Mutations in an antibody Fv modelled against a cadherin-like domain-containing protein

The target is a cadherin-like domain-containing protein from Gammaproteobacteria.

Target sequence: KDDSFTDGSETETVDEDGSLTDNVLTGTSSVDGPVTVKGFSVDINGDGTAESFTPGQTATIQGVGTLSIASNGDYTFTPVADYNGDVPVVSYTVTDGDTDVDSTLTIDINA

Starting Fv, numbered sequentially along each chain: VH: EVQLQQSGAELVKPGASVKLSCTASGFTLTNDSLHWVKQRPEQGLEWIGRIMQENGYTKYDPKFQGKATITADTSSNTAYLQLSSLTSEDTAVYYCAREDGWEYWGQGTTLTVSS VL: DIVLTQSQKFMSTSVGDRVSVTCKASQNVDDFFAWYQQKPGQSPKALIYSAKNRASGVPDRFTGSGSGTDFTLTISNVQSEDLAEYFCQQLDSTPLTFGGGTKLEIK

In silico complex, binder last:
Amino acid sequence: KDDSFTDGSETETVDEDGSLTDNVLTGTSSVDGPVTVKGFSVDINGDGTAESFTPGQTATIQGVGTLSIASNGDYTFTPVADYNGDVPVVSYTVTDGDTDVDSTLTIDINA
Amino acid sequence: EVQLQQSGAELVKPGASVKLSCTASGFTLTNDSLHWVKQRPEQGLEWIGRIMQENGYTKYDPKFQGKATITADTSSNTAYLQLSSLTSEDTAVYYCAREDGWEYWGQGTTLTVSS
Amino acid sequence: DIVLTQSQKFMSTSVGDRVSVTCKASQNVDDFFAWYQQKPGQSPKALIYSAKNRASGVPDRFTGSGSGTDFTLTISNVQSEDLAEYFCQQLDSTPLTFGGGTKLEIK
């Protein structure tokens, strides 16, 4: 049984005072079945160590914004007001029930 | 307020089927998974399976395939657990739980299978 | 299936004490791991997600630690309301599995 699949890392852009809703699994498929997000992680306190979250939970990234990624890949990122700096890169794990793949989400904030 | 409300206790005979429900209130079930868990005092907590509410995709513990069927009706914000060919081993409390950190659990439904 | 073993089925402690509940996974689960509290007649209540993060409204006296295969829930300054059963869960691989539970009694 073939258990391989691929997922592309994502880069997305959001306006400084807006919010971004999109899907990290767009264009991702597996011949072995539906793919889901298993978890995600992001450095929430600026200490260089990512904290891990379950799908659907909201990560509050201090001084940056909030992020949630659901099992179906839908995510929402909302920057704090007037923030236009860097967003820590988000790592997430995708599975087809058999094989896991780690991917990244990069969010750029427009000034 | 966010809640998962489960259907009431059931007393059923061996060989029958039963359909338990779990209704969300205070939010719309969308892109989360909803899980079903069985609890018996001697066997503890056993994961039955989950459904992704948006697309209806399911995953089951193999031990429950053929026994359990999980469905959802997004228009009524309700998920269902159907259990078939009931035996005394199916006597348990059944919980639904939302995947959002597993912080939202229904109150549990007691199923008693008795001759 | 990933087996989670909570080697202590029962533990007894006193108000103000510090107690540690352990859970061992039969294989690496990274930090896809959670702890729950269940009081008699109630649903499980999430305490810890992702091995070490406290769930909403959980007092600071509950801390989770560990990764991979060895996990610990520590309750500092035990309170009388902490009388409950504590379960671990792995969320790394389906079927998702739970530990057998540890009943904490308060003298």

All structures and binding changes described here are computational predictions, not experimental observations.

1. Heavy-chain p.Asn31Gly + light-chain p.Phe32Ile ranks far worse than the starting design. Asn31, in CDR-H1, only grazes target Ala70 and Asn72, whereas Phe32, in CDR-L1, packs against target Lys38. An aromatic face suits the long hydrocarbon stem of lysine, and branched isoleucine may cover it poorly. The mutant has no reliable pose to confirm this.

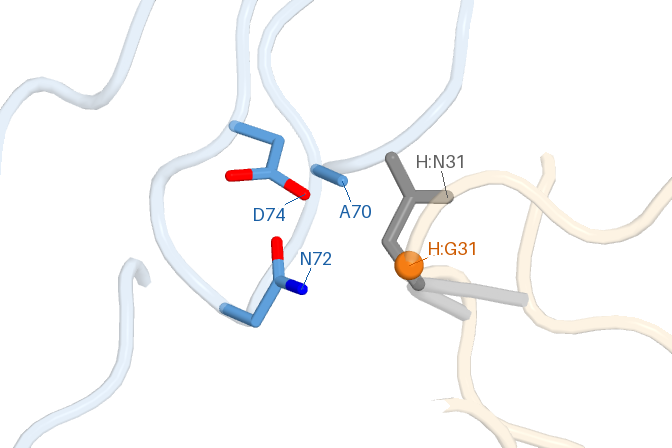
Heavy-chain p.Asn31Gly near target Ala70, Asn72 and Asp74, with the old side chain gray, the new one orange and target residues blue. In every panel, a dashed line is a polar contact in that particular model; some don't hold up in repeat predictions, and the text doesn't count them.

2. Heavy-chain p.Glu54Ala + light-chain p.Ser50Phe is predicted to be very damaging. Glu54, in CDR-H2, hydrogen-bonds to target Asn72, and Ser50, in CDR-L2, to the backbone of target Ser52. Neither new side chain can form such a bond, and phenylalanine may crowd the target strand, though the complex cannot be modelled with confidence.

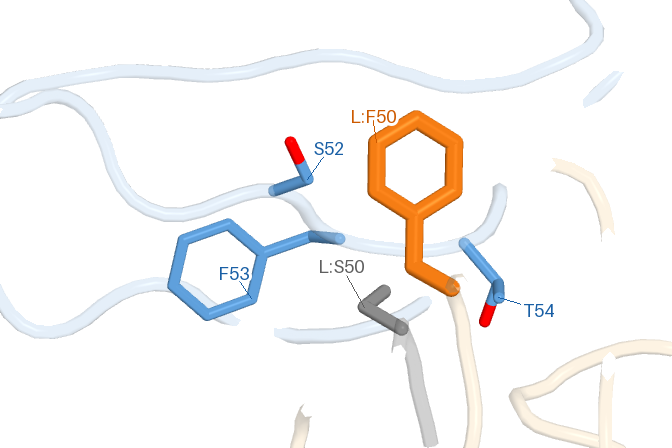
Light-chain p.Ser50Phe beside target Ser52, Phe53 and Thr54.

3. Heavy-chain p.Asn31Lys + p.Ser33Leu with light-chain p.Phe32Asp ranks far worse, and its pose is uncertain. The original CDR-H1 residues lie loosely against target Ala70, Ser71 and Asn72, so the firmest contact at stake is Phe32 on target Lys38. Aspartate offers that lysine a complementary charge but little packing surface.

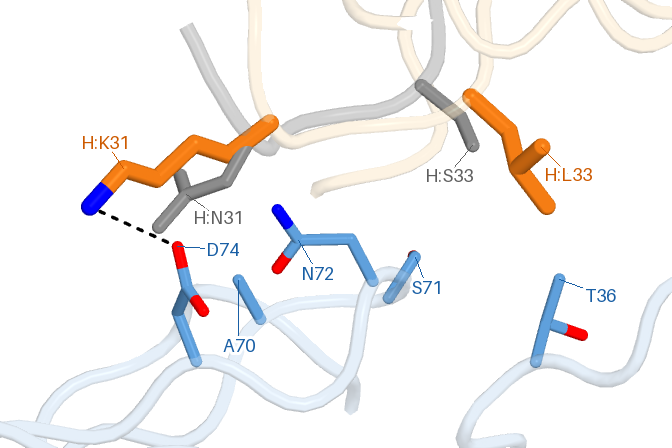
Heavy-chain p.Asn31Lys + p.Ser33Leu with target Thr36, Ala70, Ser71, Asn72 and Asp74.

4. Heavy-chain p.Lys59Ser + light-chain p.Asp92Thr is predicted to be harmful. Lys59, in CDR-H2, merely brushes target Gly97. Asp92, in CDR-L3, holds target Lys38 through a salt bridge and a backbone hydrogen bond, despite the nearby negative charge of target Asp100. No dependable pose emerges, but losing the salt bridge plausibly costs more than removing the repulsion gains.

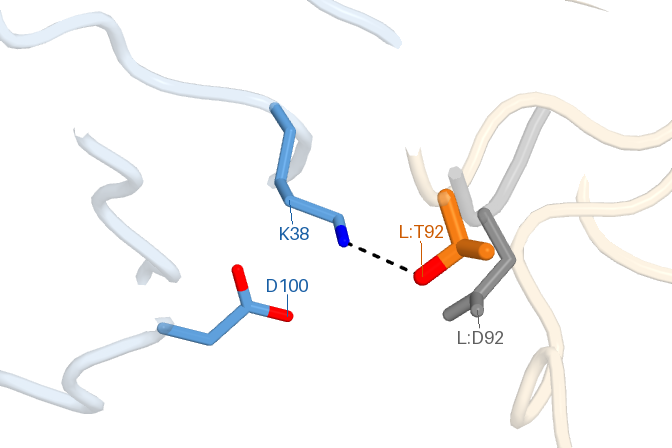
Light-chain p.Asp92Thr near target Lys38 and Asp100.

5. For heavy-chain p.Gly101Glu + light-chain p.Asp92Lys, the prediction is strongly damaging, with no trustworthy pose. Gly101, in CDR-H3, hydrogen-bonds through its backbone to target Thr54, a close approach that a side chain could obstruct. Lysine at light-chain 92 would also confront target Lys38 with a like charge.

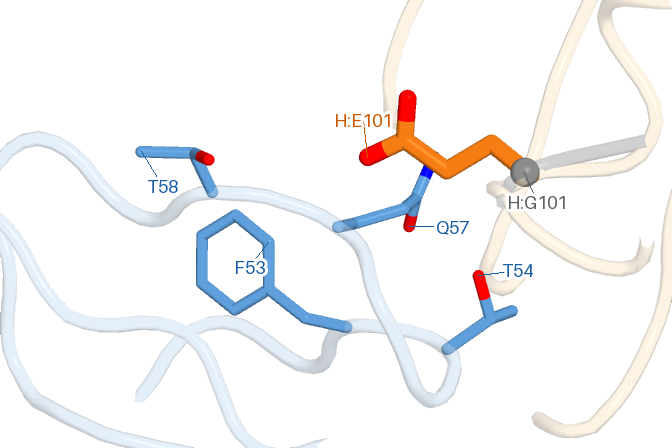
Heavy-chain p.Gly101Glu, overlaid on the earlier pose, with target Phe53, Thr54, Gln57 and Thr58.

6. Heavy-chain p.Asn31Glu + light-chain p.Asn53Pro ranks worse. Asn31 makes little contact, but Asn53, in CDR-L2, hydrogen-bonds to the backbone of target Ser52. Proline cannot donate that bond and may distort the loop, while glutamate could bring negative charge toward target Asp74. Without a secure pose, both remain conjectures.

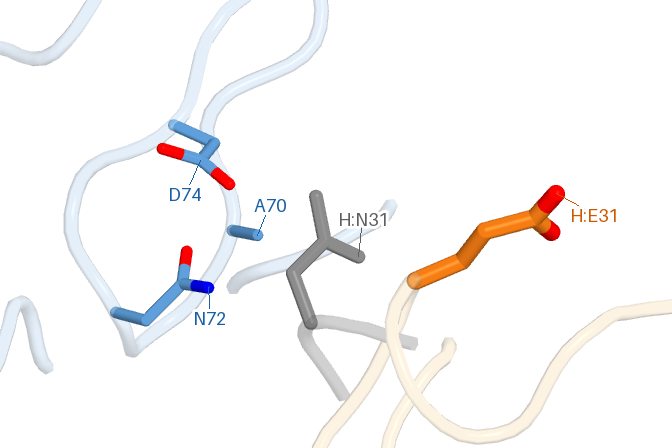
Heavy-chain p.Asn31Glu near target Ala70, Asn72 and Asp74.

7. Heavy-chain p.Asn31Val + p.Asp32Asn + p.Glu54Asp is predicted to be helpful and becomes the current lead. Val31 only skims target Ala70, and Asn32 target Gly56, while the shorter Asp54 packs against target Asn72 in place of the former hydrogen bond. These contacts do not explain the gain, although one fewer negative charge may suit so acidic a target.

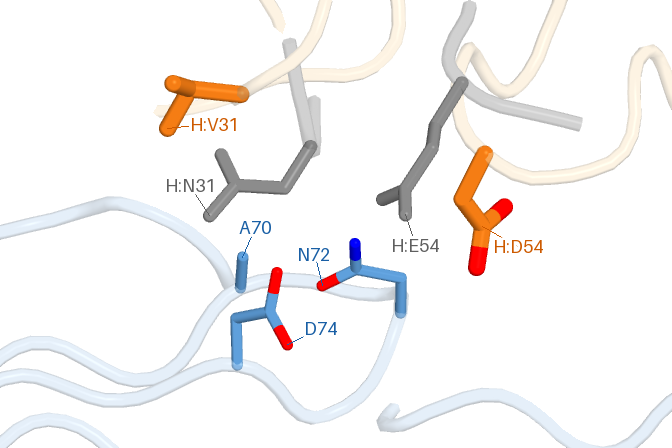
Heavy-chain p.Asn31Val + p.Glu54Asp with target Ala70, Asn72 and Asp74.

8. Heavy-chain p.Met52Tyr + p.Glu99Ile + p.Gly101Asn ranks far below the current lead and yields no convincing pose. Flexible Met52, in CDR-H2, packs on target Thr36 and Asn72, where a rigid ring may fit badly. In CDR-H3, Glu99 lightly touches target Thr54, Pro55 and Ser71, and a side chain at 101 again threatens the backbone bond to target Thr54.

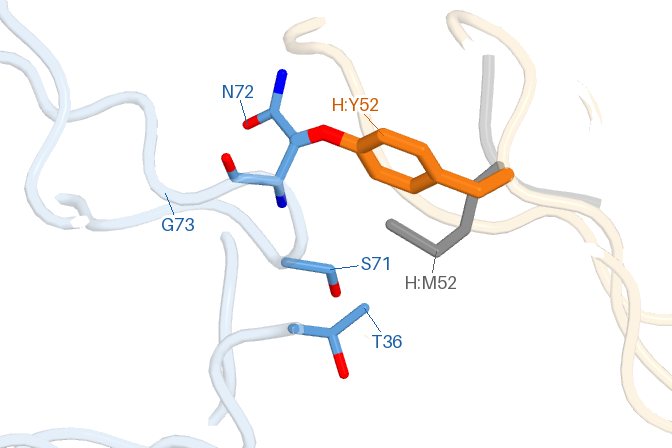
Heavy-chain p.Met52Tyr among target Thr36, Ser71, Asn72 and Gly73.

9. Heavy-chain p.Gly101Leu with light-chain p.Phe32Asn + p.Ser50Leu is predicted to be very harmful. Leucines replace two small residues that hydrogen-bond to target Thr54 and Ser52, and the ring on target Lys38 disappears. Crowding and lost packing are both plausible, but the pose is unresolved.

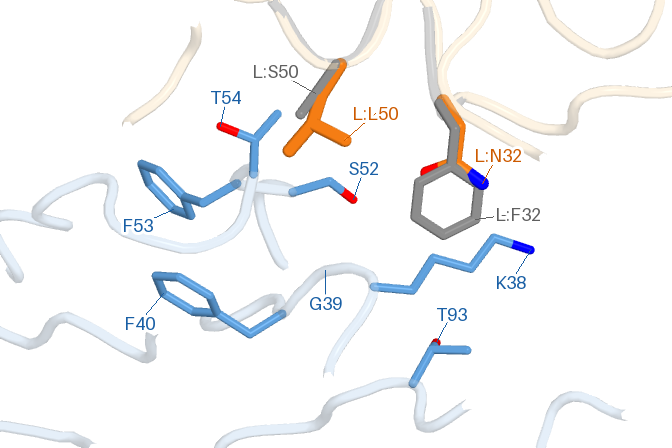
Light-chain p.Ser50Leu + p.Phe32Asn, overlaid on the earlier pose, with target Lys38, Gly39, Phe40, Ser52, Phe53, Thr54 and Thr93.

10. Heavy-chain p.Ser33Tyr with light-chain p.Phe32Tyr + p.Asp92Tyr ranks much worse, without a credible pose. In the current lead, Ser33 hydrogen-bonds to target Ser71, and tyrosine is far bulkier. Both light-chain partners of target Lys38 also change: position 32 stays aromatic, but position 92 loses the charge needed for a salt bridge.

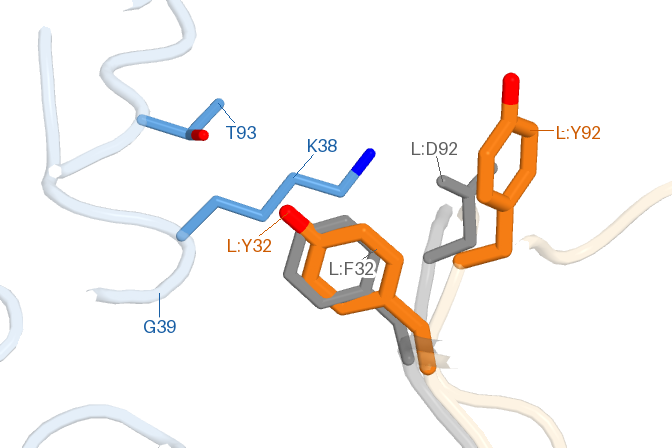
Light-chain p.Phe32Tyr + p.Asp92Tyr near target Lys38, Gly39 and Thr93.

11. A large penalty is predicted for heavy-chain p.Glu99His + p.Gly101Glu with light-chain p.Phe32Glu. Glu99 has only marginal contacts, so suspicion falls on the glycine bonded to target Thr54 and the ring on target Lys38. The mutant cannot be placed reliably, and an added acid beside that lysine does not rescue the combination.

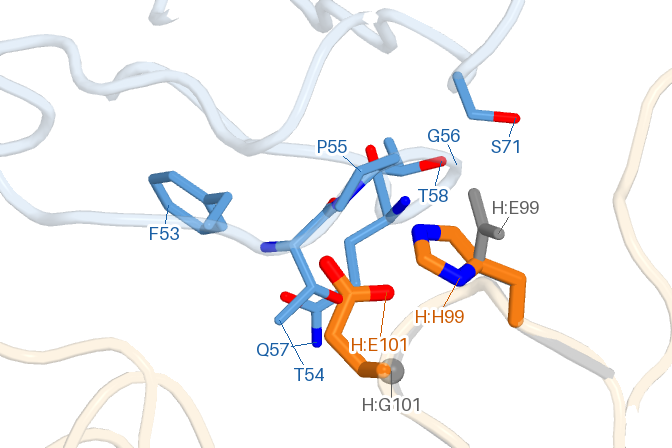
Heavy-chain p.Glu99His + p.Gly101Glu, overlaid on the earlier pose, with target Phe53 through Thr58 and Ser71.

12. Heavy-chain p.Met52Leu + p.Asp100Ser with light-chain p.Phe32His is predicted to be severely damaging. Leucine keeps a hydrophobic group at the position facing target Thr36 and Asn72. Serine shortens the CDR-H3 residue that packs on target Gly56, and histidine offers target Lys38 a smaller, more polar ring. The pose is too uncertain to apportion the loss.

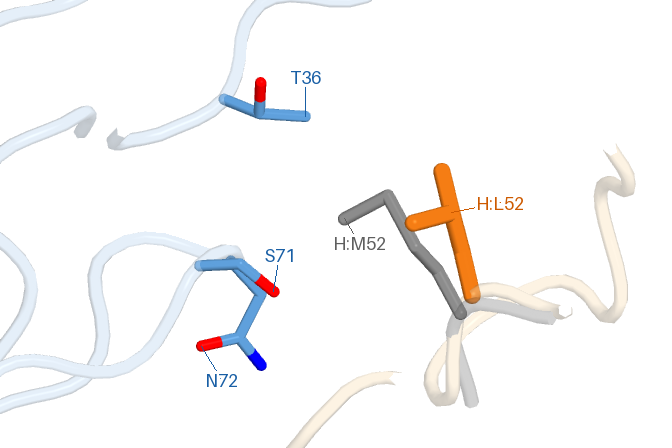
Heavy-chain p.Met52Leu, overlaid on the earlier pose, with target Thr36, Ser71 and Asn72.

13. Heavy-chain p.Asp54Ser + p.Gly101Thr with light-chain p.Phe32Tyr also ranks far worse and lacks a firm pose. Serine offers target Asn72 less surface than Asp54 does, and threonine puts a branch beside the backbone bond to target Thr54. Tyrosine adds just a hydroxyl to the ring on target Lys38, but its own effect cannot be separated.

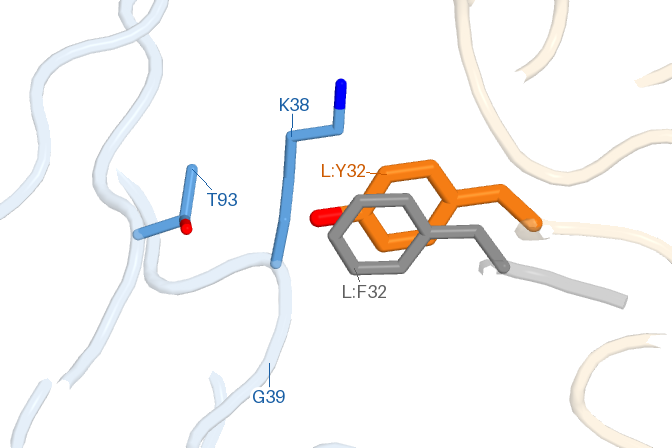
Light-chain p.Phe32Tyr near target Lys38, Gly39 and Thr93.

14. Heavy-chain p.Ser33Leu + p.Tyr57Asp is predicted to be advantageous and becomes the current lead. Leu33 replaces the serine's hydrogen bond to target Ser71 with packing and a bond from its own backbone. Val31 now packs on target Ala70 and forms backbone-to-backbone bonds with target Ser71 and Asn72, suggesting that CDR-H1 seats more closely. In CDR-H2, Asp57 packs on target Pro34 as tyrosine did. Leu33 also appears in design 3, whose poor rank may therefore reflect its other mutations or its different background.

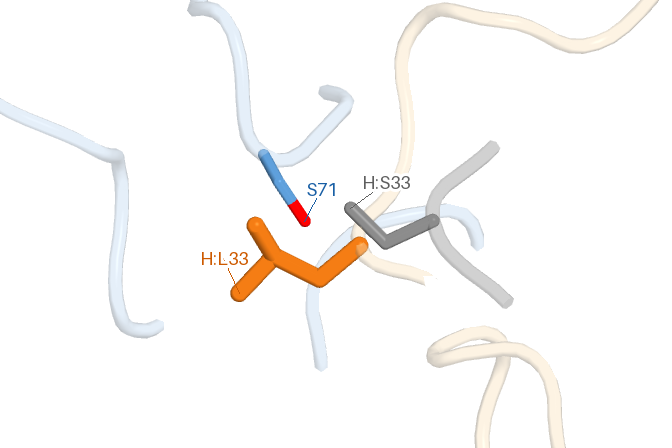
Heavy-chain p.Ser33Leu beside target Ser71.

15. Heavy-chain p.Met52Leu + light-chain p.Thr94Leu ranks better and takes over as the current lead. Met52 had packed on target Thr36, Ser71 and Asn72, while Leu52 retains only Asn72. In CDR-L3, Leu94 grazes target Gly97 just as threonine did. The contacts leave the gain unexplained, but the result suggests that Leu52 alone does not account for the loss in design 12.

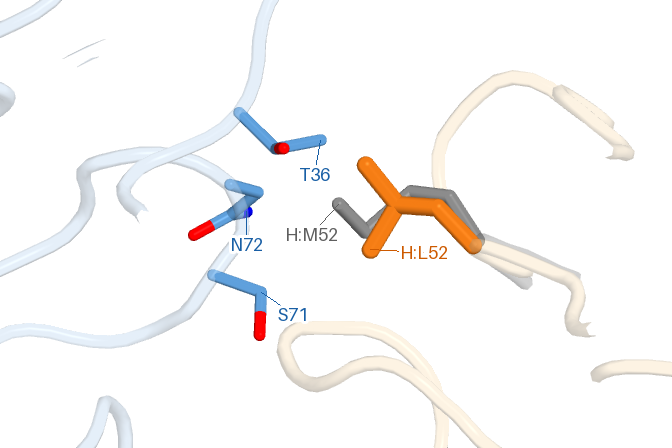
Heavy-chain p.Met52Leu with target Thr36, Ser71 and Asn72.

16. Heavy-chain p.Asn32Tyr with light-chain p.Phe32Asn + p.Ser50Ala is predicted to be very harmful. Heavy-chain Asn32 had packed on target Ala70 and hydrogen-bonded to the backbone of target Ser71, whereas tyrosine packs on target Gly56. The smaller light-chain residues scarcely reach target Lys38 and Ser52. Heavy-chain Val31 also loses its packing on target Ala70, and light-chain Tyr49 on target Thr54. New CDR-H2 contacts with target Pro34, Val35 and Thr36 apparently cannot compensate.

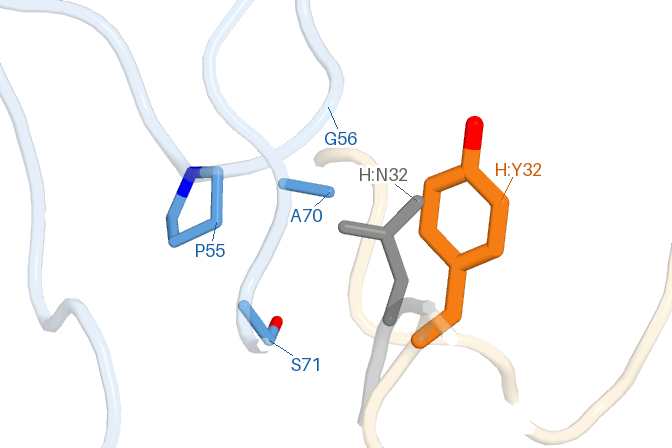
Heavy-chain p.Asn32Tyr among target Pro55, Gly56, Ala70 and Ser71.

17. Heavy-chain p.Asn32Glu + p.Glu99Gln ranks worse than the current lead. Glu32 still packs on target Ala70 and hydrogen-bonds to target Ser71 and the backbone of target Gly56, but the bond to the Ser71 backbone is gone. Leu33 also loses its backbone bond to that serine, and Gln99 only brushes target Pro55, where Glu99 had packed. The new polar contacts seem a poor exchange for the earlier fit.

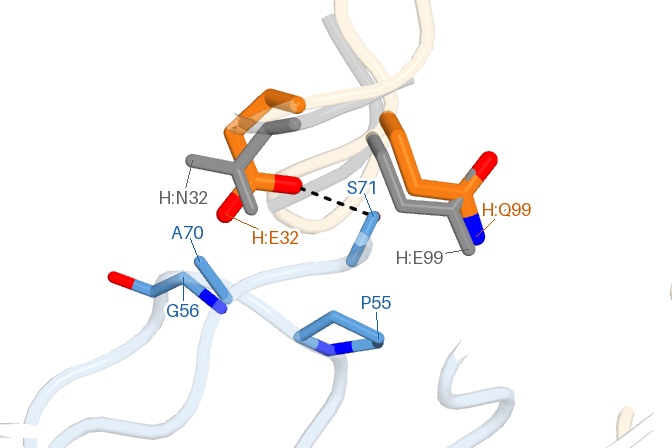
Heavy-chain p.Asn32Glu + p.Glu99Gln with target Pro55, Gly56, Ala70 and Ser71.

Design 15 is the best overall and ranks far better than the start, with a moderately confident predicted interface. It carries heavy-chain p.Asn31Val + p.Asp32Asn + p.Ser33Leu + p.Met52Leu + p.Glu54Asp + p.Tyr57Asp and light-chain p.Thr94Leu.

Final sequence: VH: EVQLQQSGAELVKPGASVKLSCTASGFTLTVNLLHWVKQRPEQGLEWIGRILQDNGDTKYDPKFQGKATITADTSSNTAYLQLSSLTSEDTAVYYCAREDGWEYWGQGTTLTVSS VL: DIVLTQSQKFMSTSVGDRVSVTCKASQNVDDFFAWYQQKPGQSPKALIYSAKNRASGVPDRFTGSGSGTDFTLTISNVQSEDLAEYFCQQLDSLPLTFGGGTKLEIK

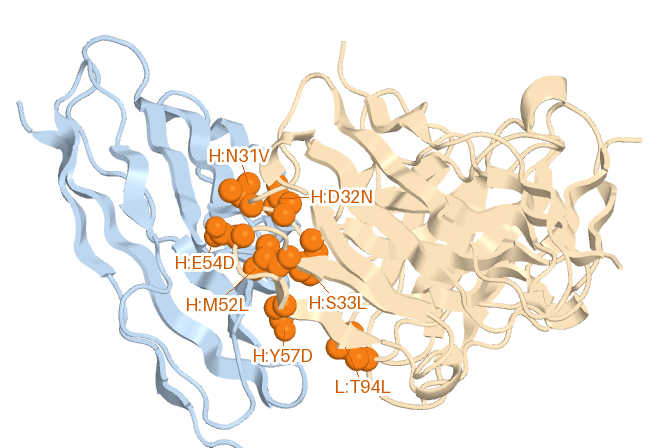
The final complex, with the target pale blue, the binder pale orange and side chains that differ from the start as orange spheres.

The predictions favor close CDR-H1 contact with target Ala70, Ser71 and Asn72, using hydrophobic Val31 and Leu33 around a hydrogen-bonding Asn32. Heavy-chain Leu52 and Asp54 add packing and a hydrogen bond at target Asn72, and contact with target Pro34 needs no aromatic ring at heavy-chain 57. Along target Thr54 to Gln57, the favored partners are heavy-chain Glu99, Asp100 and Gly101, with light-chain framework Tyr49.

At target Lys38, the predictions favor a phenyl ring at light-chain 32 and an acid at light-chain 92. At target Ser52, they favor the compact polar light-chain residues Asp31, Ser50 and Asn53. They argue against adding a side chain at heavy-chain 101, lengthening heavy-chain Asn32, or replacing light-chain Phe32, Ser50 or Asp92. Since every design combines mutations, these preferences are inferred from patterns and are not established for any single residue.